User: What surface does this minibinder cover on NirD, the nitrite reductase small subunit from Streptomycetaceae?

Target: MTVTTVENAPTATPTATPTAAPGRAAGPVHAPVEVRVGDGWAAVCGLADLVPGRGVAALLPDGRQIAVFRDRSGRTYAISNRDPFTGAQVLSRGLLGSAQGRTFVASPLLKQRFELATGRCLDDEEVSVPTYEVRVR

Starting binder: NREERMEFYKKAEFLAVDEGPNFIEFLLLSDGKYYAARTEFYYEEEAYLEEKEDYEEIFVYDEIVEELPSQIKGSYKPLL

Computed backbone of the complex, before any changes:
Amino acid sequence: MTVTTVENAPTATPTATPTAAPGRAAGPVHAPVEVRVGDGWAAVCGLADLVPGRGVAALLPDGRQIAVFRDRSGRTYAISNRDPFTGAQVLSRGLLGSAQGRTFVASPLLKQRFELATGRCLDDEEVSVPTYEVRVR
Amino acid sequence: NREERMEFYKKAEFLAVDEGPNFIEFLLLSDGKYYAARTEFYYEEEAYLEEKEDYEEIFVYDEIVEELPSQIKGSYKPLL
């Protein structure tokens, strides 16, 4: 039994934070992505942390867990991270896609699709997830 | 079988995740035993990360849930 107690495998894959991409702030500013909480805004990540195909999970000050996404057009979205079909906080690890111009995330477990702009489940009209107002500073 | 997986997920505690370009695997705890719930997938267009337009690129395989041996191995990270 080979023991690889270490998680280092890909240590070397410095998934270089795609920070220096053209059109992004250079230097120390990372263009924070913020989500509306009450009457204020909470920073959840830098824009460079939102790569296509991957979401970011964040815990809001009020205890809610959200998933933040960026689609190919650069639009940002925030929804609840909770998959309502399983209760699992996994939607940030879901797979992005679009259908008829509607960007969705498919749950990584049972694959139900949630439209990011509205939170509506595309596979069950009686199900939706909360959405949150998001901005890039 | 999908219904069984749904009910299993509702009761399990999700502990950690290991992920790569074409898979995501959750570490679960249920009834004192550890499980891996692994979904493998691929994009129909690998160039989606290279400024493609309006592509429907997700193809997701069925996930597999397997009980793990008592000694956990893998590169799991916290979910949050």
């Amino acid at each position: 039994m080979t023991v690889t107690t270490v998680e280092n495998a890909p240590t070397a894959t410095p998934t270089a934070t795609p920070t220096a991409a053209p059109g992004r702030a250079a230097g120390p500013v990372h263009a924070p992505v913020e989500v509306r909480v009450g009457d204020g805004w909470a920073a959840v990540c830098g824009l460079a942390d939102l790569v296509p195909g991957r979401g970011v999970a964040a815990l809001l000050p009020d205890g809610r867990q959200i998933a933040v996404f960026r689609d190919r057009s650069g639009r940002t979205y925030a929804i609840s991270n909770r998959d309502p079909f399983t209760g699992a906080q996994v939607l940030s690890r879901g797979l992005l896609g679009s259908a008829q111009g509607r960007t969705f995330v498919a749950s990584p477990l049972l694959k139900q699709r949630f439209e990011l702009a509205t939170g509506r489940c595309l596979d069950d009209e009686e199900v939706s997830v909360p959405t949150y107002e998001v901005r890039v500073r | 079988n999908r219904e069984e997986r749904m009910e299993f997920y509702k009761k399990a505690e999700f502990l950690a995740v290991d992920e790569g370009p074409n898979f995501i695997e959750f570490l679960l705890l249920s009834d004192g035993k550890y499980y891996a719930a692994r979904t493998e997938f691929y994009y129909e267009e690998e160039a989606y990360l290279e400024e493609k337009e309006d592509y429907e690129e997700i193809f997701v395989y069925d996930e597999i849930v397997e009980e793990l041996p008592s000694q956990i191995k893998g590169s799991y990270k916290p979910l949050l």

Advisor: It covers a largely nonpolar patch around the target's V90, L95, P108, L109 and L110, bordered by the positively charged R54, R72, R93 and K111. All structures and outcomes here are computed, with none measured in an experiment. Each variant is compared with the parent sequence, meaning the best design up to that point.

User: What does V60T do in the binder's fourth strand?

Advisor: This variant is predicted to bind far more weakly. Valine rests against the target's K111, and threonine swaps one of its methyl groups for a hydroxyl. The position may need a nonpolar group, but the variant's placement is too uncertain to show what changes.

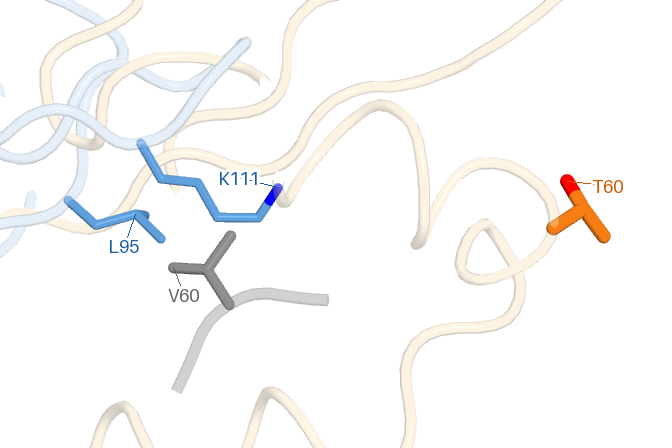
V60T near target L95 and K111, with the old side chain gray, the new one orange and target residues blue. Only one of the repeated predictions is pictured each time, with dashes for its possible hydrogen bonds; the discussion ignores those that don't recur across predictions.

User: And E56H, in a binder loop?

Advisor: Predicted binding is much weaker. The glutamate has no stable partner, and histidine only grazes the target's L95. The binder shifts, and its D62 and E63 lose their salt bridges to target K111, which may outweigh the new contact between binder Y43 and target L95.

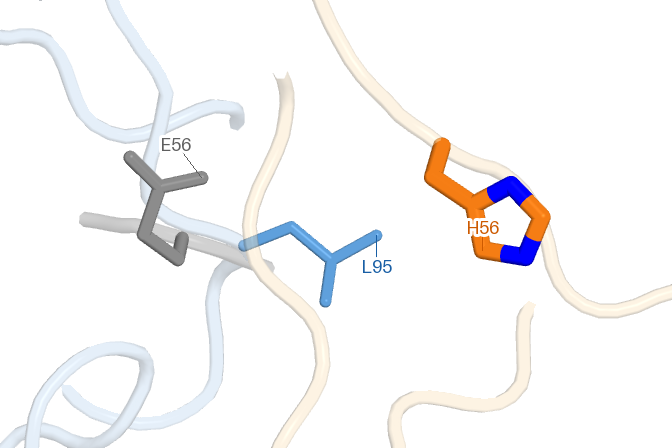
E56H beside the target's L95.

User: How does the loop replacement E67I fare?

Advisor: It is predicted to bind more tightly and becomes the parent sequence. Neither side chain keeps contact with the target, so the benefit seems indirect. As the binder resettles, its V17 meets target R93 and its E57 meets target L95, although its E63 gives up the salt bridge to K111.

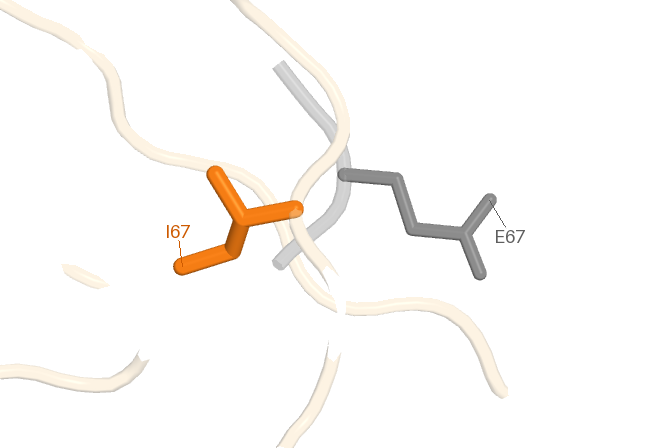
E67I, with no target residue near enough to draw.

User: What about F59Y, also in a loop?

Advisor: Tighter binding is predicted, so F59Y joins E67I in the parent sequence. Both rings lie against the target's L95 and K111. The pose adjusts, bringing binder Y48 onto target L96, G97 and S98 while binder E57 leaves L95. The added hydroxyl may act by favoring this arrangement, since the ring's own partners stay the same.

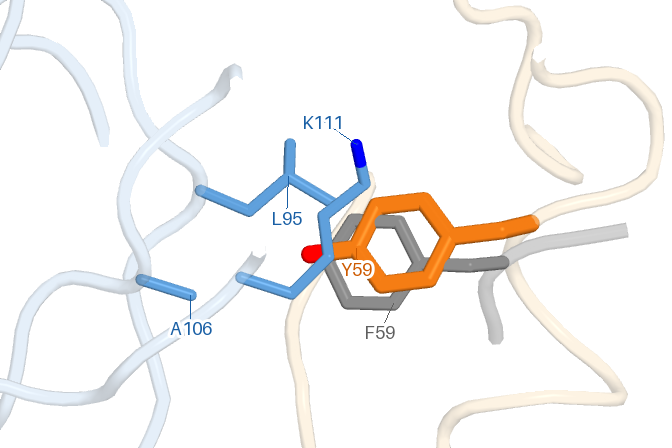
F59Y among target residues L95, A106 and K111.

User: What happens with F41I in the third strand?

Advisor: The variant is predicted to bind more weakly. Isoleucine still touches the target's L95, as phenylalanine does, but the binder moves. Its V60 gains contact with target K111, while its Y48 comes off target L96, G97 and S98. A flat ring may seat the binder better than a smaller, branched side chain.

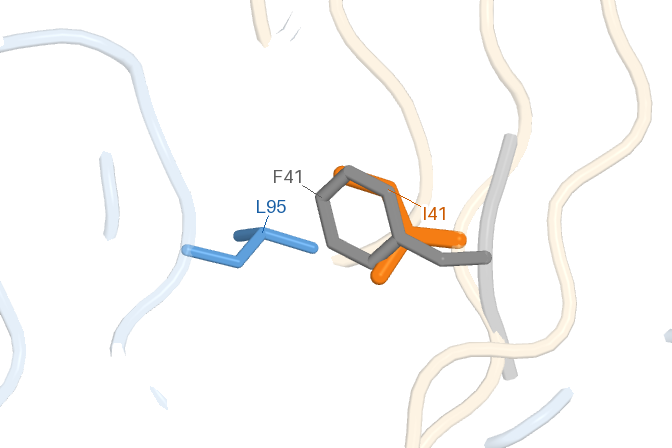
F41I next to the target's L95.

User: And F41W at the same position?

Advisor: Predicted binding is about the same, and phenylalanine stays. Tryptophan keeps the contact with target L95, suggesting that a larger aromatic ring can do the same job. Elsewhere, binder T39 gains a hydrogen bond to target K111, while binder L80 slips off target A58 and L59.

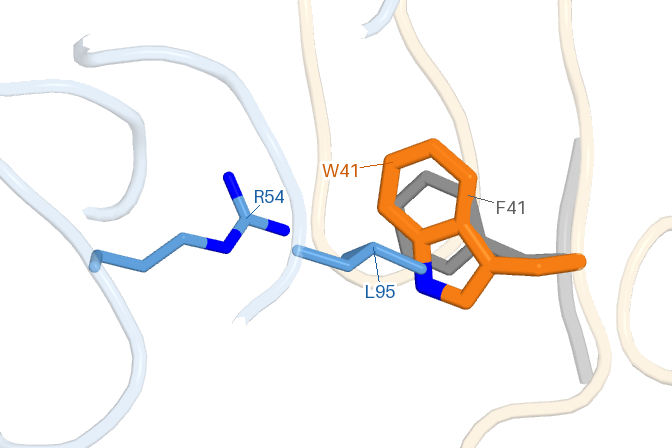
F41W with target residues R54 and L95.

User: What does the loop replacement Y48D do?

Advisor: It weakens predicted binding. Tyrosine lies against the target's R72, L96, G97 and S98, hydrogen bonding to S98 and the backbone of G97. The short, charged aspartate holds none of these. The neighboring binder residue L49 also loses its backbone hydrogen bonds to target L96 and S98 and its packing against F104, so the tyrosine probably anchors this stretch of loop.

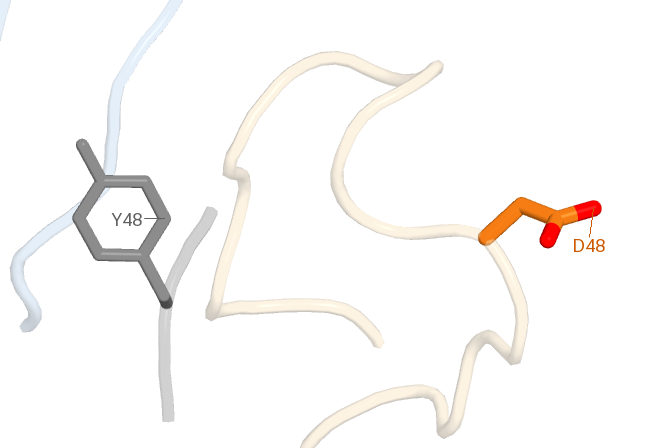
Y48D, with no target residue within drawing range.

User: How about E45V, earlier in that loop?

Advisor: This variant is predicted to bind more weakly. Neither residue has a lasting target contact. In the altered pose, binder T39 hydrogen bonds to target K111 and binder Y48 stops packing against target S98. Valine might disturb the loop's shape, but the contacts give no firm explanation.

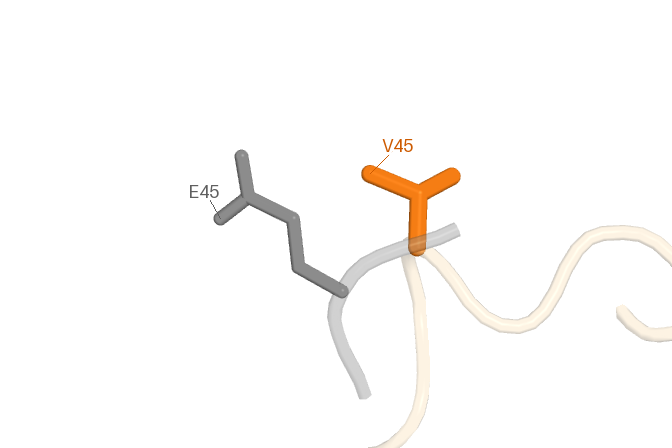
E45V, shown without any nearby target residue.

User: What is the result of F41L in the third strand?

Advisor: Much weaker binding is predicted. Leucine fails to keep phenylalanine's contact with target L95, and binder Y48 no longer packs against target S98. New contacts from binder T39 to the backbone of target P108, and from binder L80 to target V6, apparently do not compensate. Taken with isoleucine and tryptophan, this suggests that position 41 needs an aromatic ring and that being nonpolar is not enough.

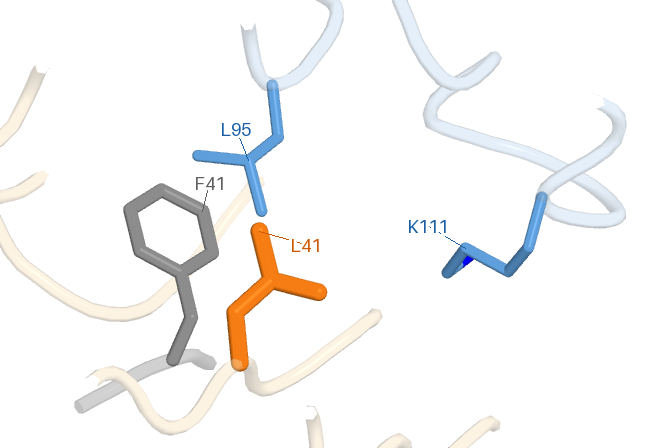
F41L near the target's L95 and K111.

User: And V17E, in the first strand?

Advisor: Predicted binding hardly changes, so the parent sequence keeps valine. Glutamate preserves the packing against target R93 and adds a salt bridge to it. However, binder L79 loses its backbone hydrogen bond to that arginine, and binder L80 leaves target L59. The gain and losses may cancel.

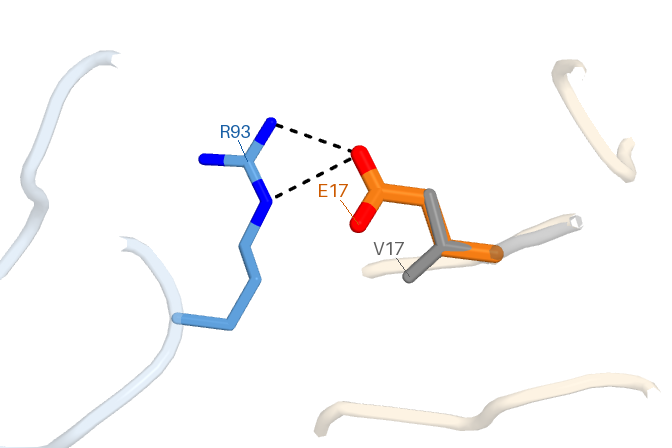
V17E beside the target's R93.

User: What does E44Y do in its loop?

Advisor: The variant is predicted to bind more weakly. Neither glutamate nor tyrosine engages the target steadily, but the binder repositions. Its Y55 moves onto target G97 and S98, while its Y48 loses its packing there and on L96. That exchange appears to be a poor one.

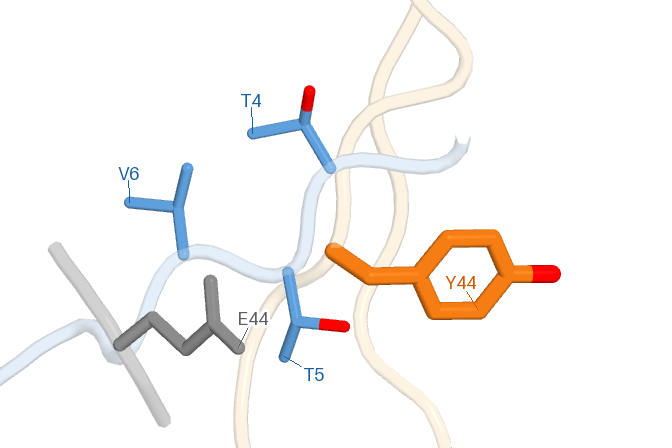
E44Y with target residues T4, T5 and V6.

User: What about L80V, at the binder's C-terminus?

Advisor: Binding is predicted to be much the same, and leucine is retained. Leucine touches the target's A57, A58, L59 and Q65, whereas the shorter valine reaches only L59 and Q65. Binder E51 also picks up target Q100. Leucine's full reach therefore seems dispensable.

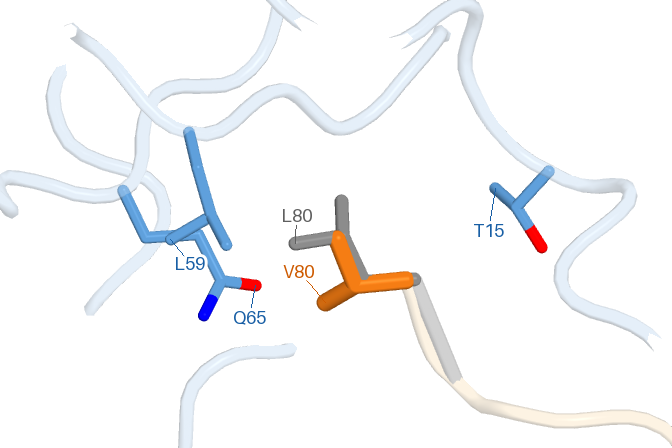
L80V near the target's T15, L59 and Q65.

User: How does F14Y in the first strand compare?

Advisor: It comes out about level in predicted binding and is not carried forward. Both rings cover the target's A88, V90 and L109. The ring probably supplies the useful packing, with the hydroxyl tolerated but adding little.

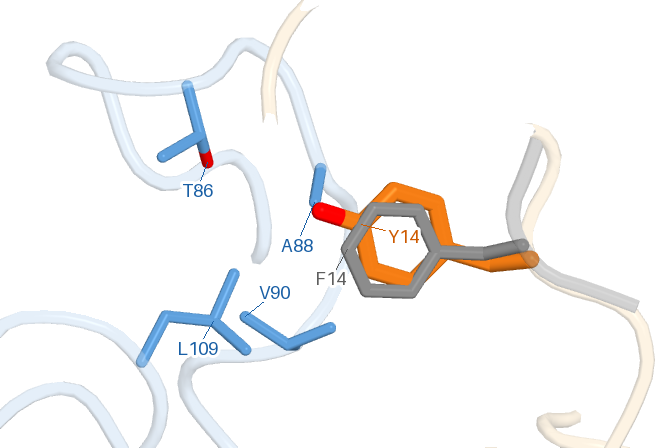
F14Y among target residues T86, A88, V90 and L109.

User: And the loop replacement Y43E?

Advisor: Predicted binding is essentially unchanged, so tyrosine remains. The pose moves, but neither residue stays in touch with the target, which may be why such a large change in chemistry matters so little.

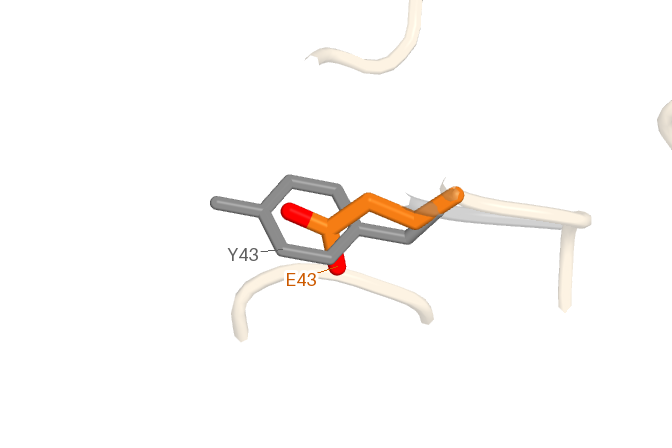
Y43E, with no target residue close enough to show.

User: What does Y59W do, in the loop before the fourth strand?

Advisor: It is predicted to bind more weakly. Tyrosine sits against the target's L95 and K111, and tryptophan holds neither, though binder L80 gains target V6. Since phenylalanine also makes tyrosine's contacts, the site seems to suit a six-membered ring better than the bulkier fused rings.

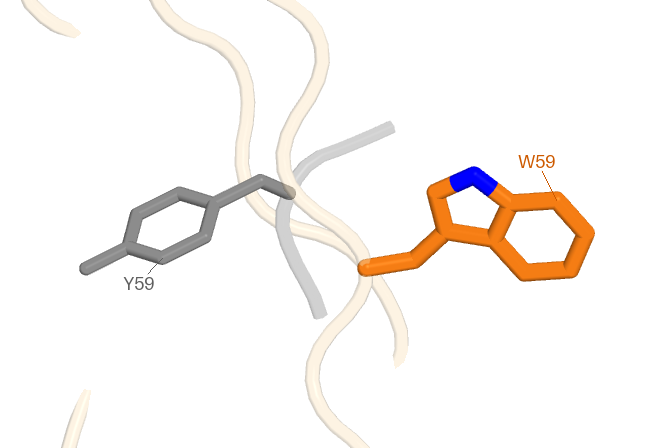
Y59W, drawn with no target residue in range.

User: How about E46V, in a loop?

Advisor: Weaker binding is predicted. Glutamate forms a salt bridge with the target's R72, which uncharged valine cannot do. That loss is the likely cause, even though the shifted binder gains a hydrogen bond from its T39 to the backbone of target P108.

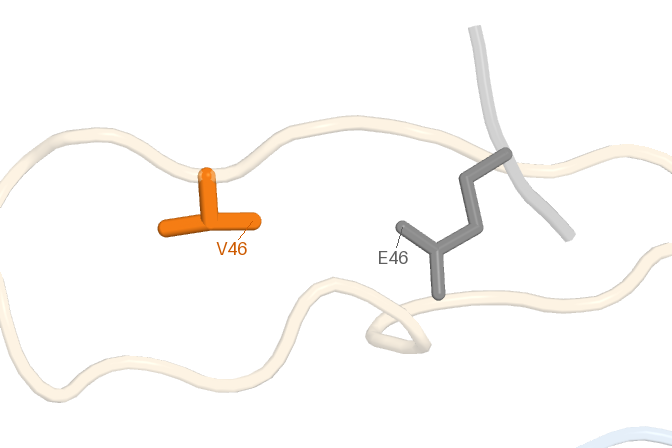
E46V, with the target too distant to draw.

User: What happens with E19D in the first strand?

Advisor: This variant is predicted to bind more weakly. Both acids form a salt bridge with the target's R93, but aspartate is one carbon shorter. The pose changes, and binder K77 ends up near that same arginine. Repulsion between the positive charges may explain why keeping the bridge is not enough.

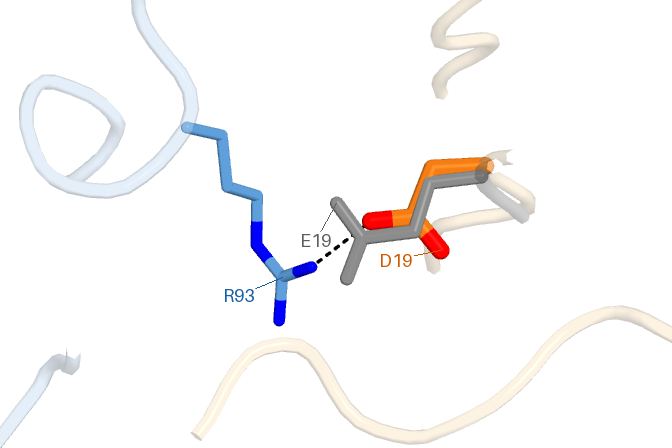
E19D next to the target's R93.

User: And R2F, in the first helix?

Advisor: Predicted binding weakens. Arginine only brushes the target's L110, while phenylalanine packs against it. Binder T39 and Y55 also gain contacts, with target P108 and S98 respectively. Yet binder Y48 loses its packing on target L96, G97 and S98, so a local gain may come at the cost of a more valuable contact elsewhere.

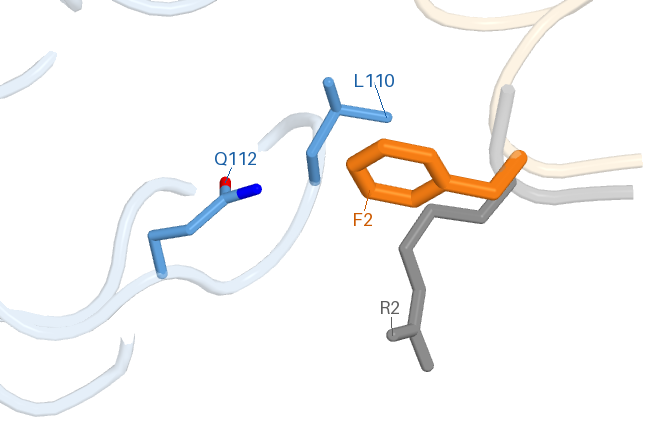
R2F with target residues L110 and Q112.

User: Which design is best overall?

Advisor: The E67I/F59Y variant, which is predicted to bind far more tightly than the starting binder and has a confidently modelled interface.

Its sequence: NREERMEFYKKAEFLAVDEGPNFIEFLLLSDGKYYAARTEFYYEEEAYLEEKEDYEEIYVYDEIVEILPSQIKGSYKPLL

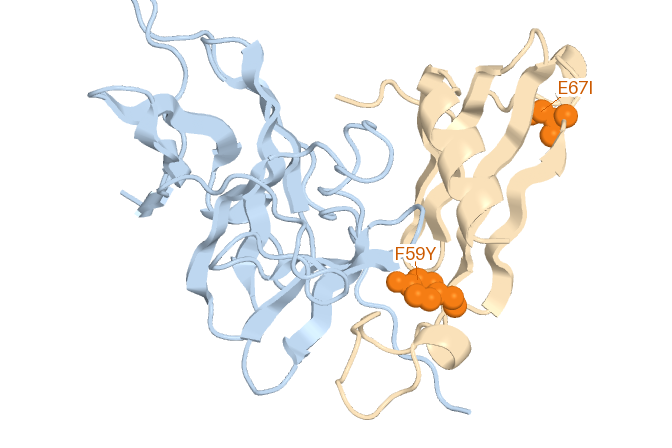
The whole final complex, with the target pale blue, the binder pale orange and the E67I/F59Y side chains as orange spheres.

User: So what does this target want from a binder?

Advisor: The predictions favor aromatic side chains along the target strand from L95 to S98. That means phenylalanine or tryptophan at binder position 41, tyrosine at 59, and tyrosine at 48, beside the backbone pairing made by binder L49. The binder's M6, Y9, F14 and F26 cover the patch around target V90, L109 and L110, though of these only position 14 is varied, and it accepts tyrosine.

At the positive rim, the predictions favor glutamate at binder positions 46 and 19, facing target R72 and R93, while binder D62 pairs with target K111. They also prefer the binder's I67, V60, E56, E44, E45 and R2 to the alternatives tried, although none holds a firm target contact in the final model. Binder positions 17, 43 and 80 show some tolerance.

The changes to avoid are aliphatic side chains at 41, tryptophan at 59, a shorter acid at 19, loss of the charge at 46, and replacements that pull binder Y48 off its target strand.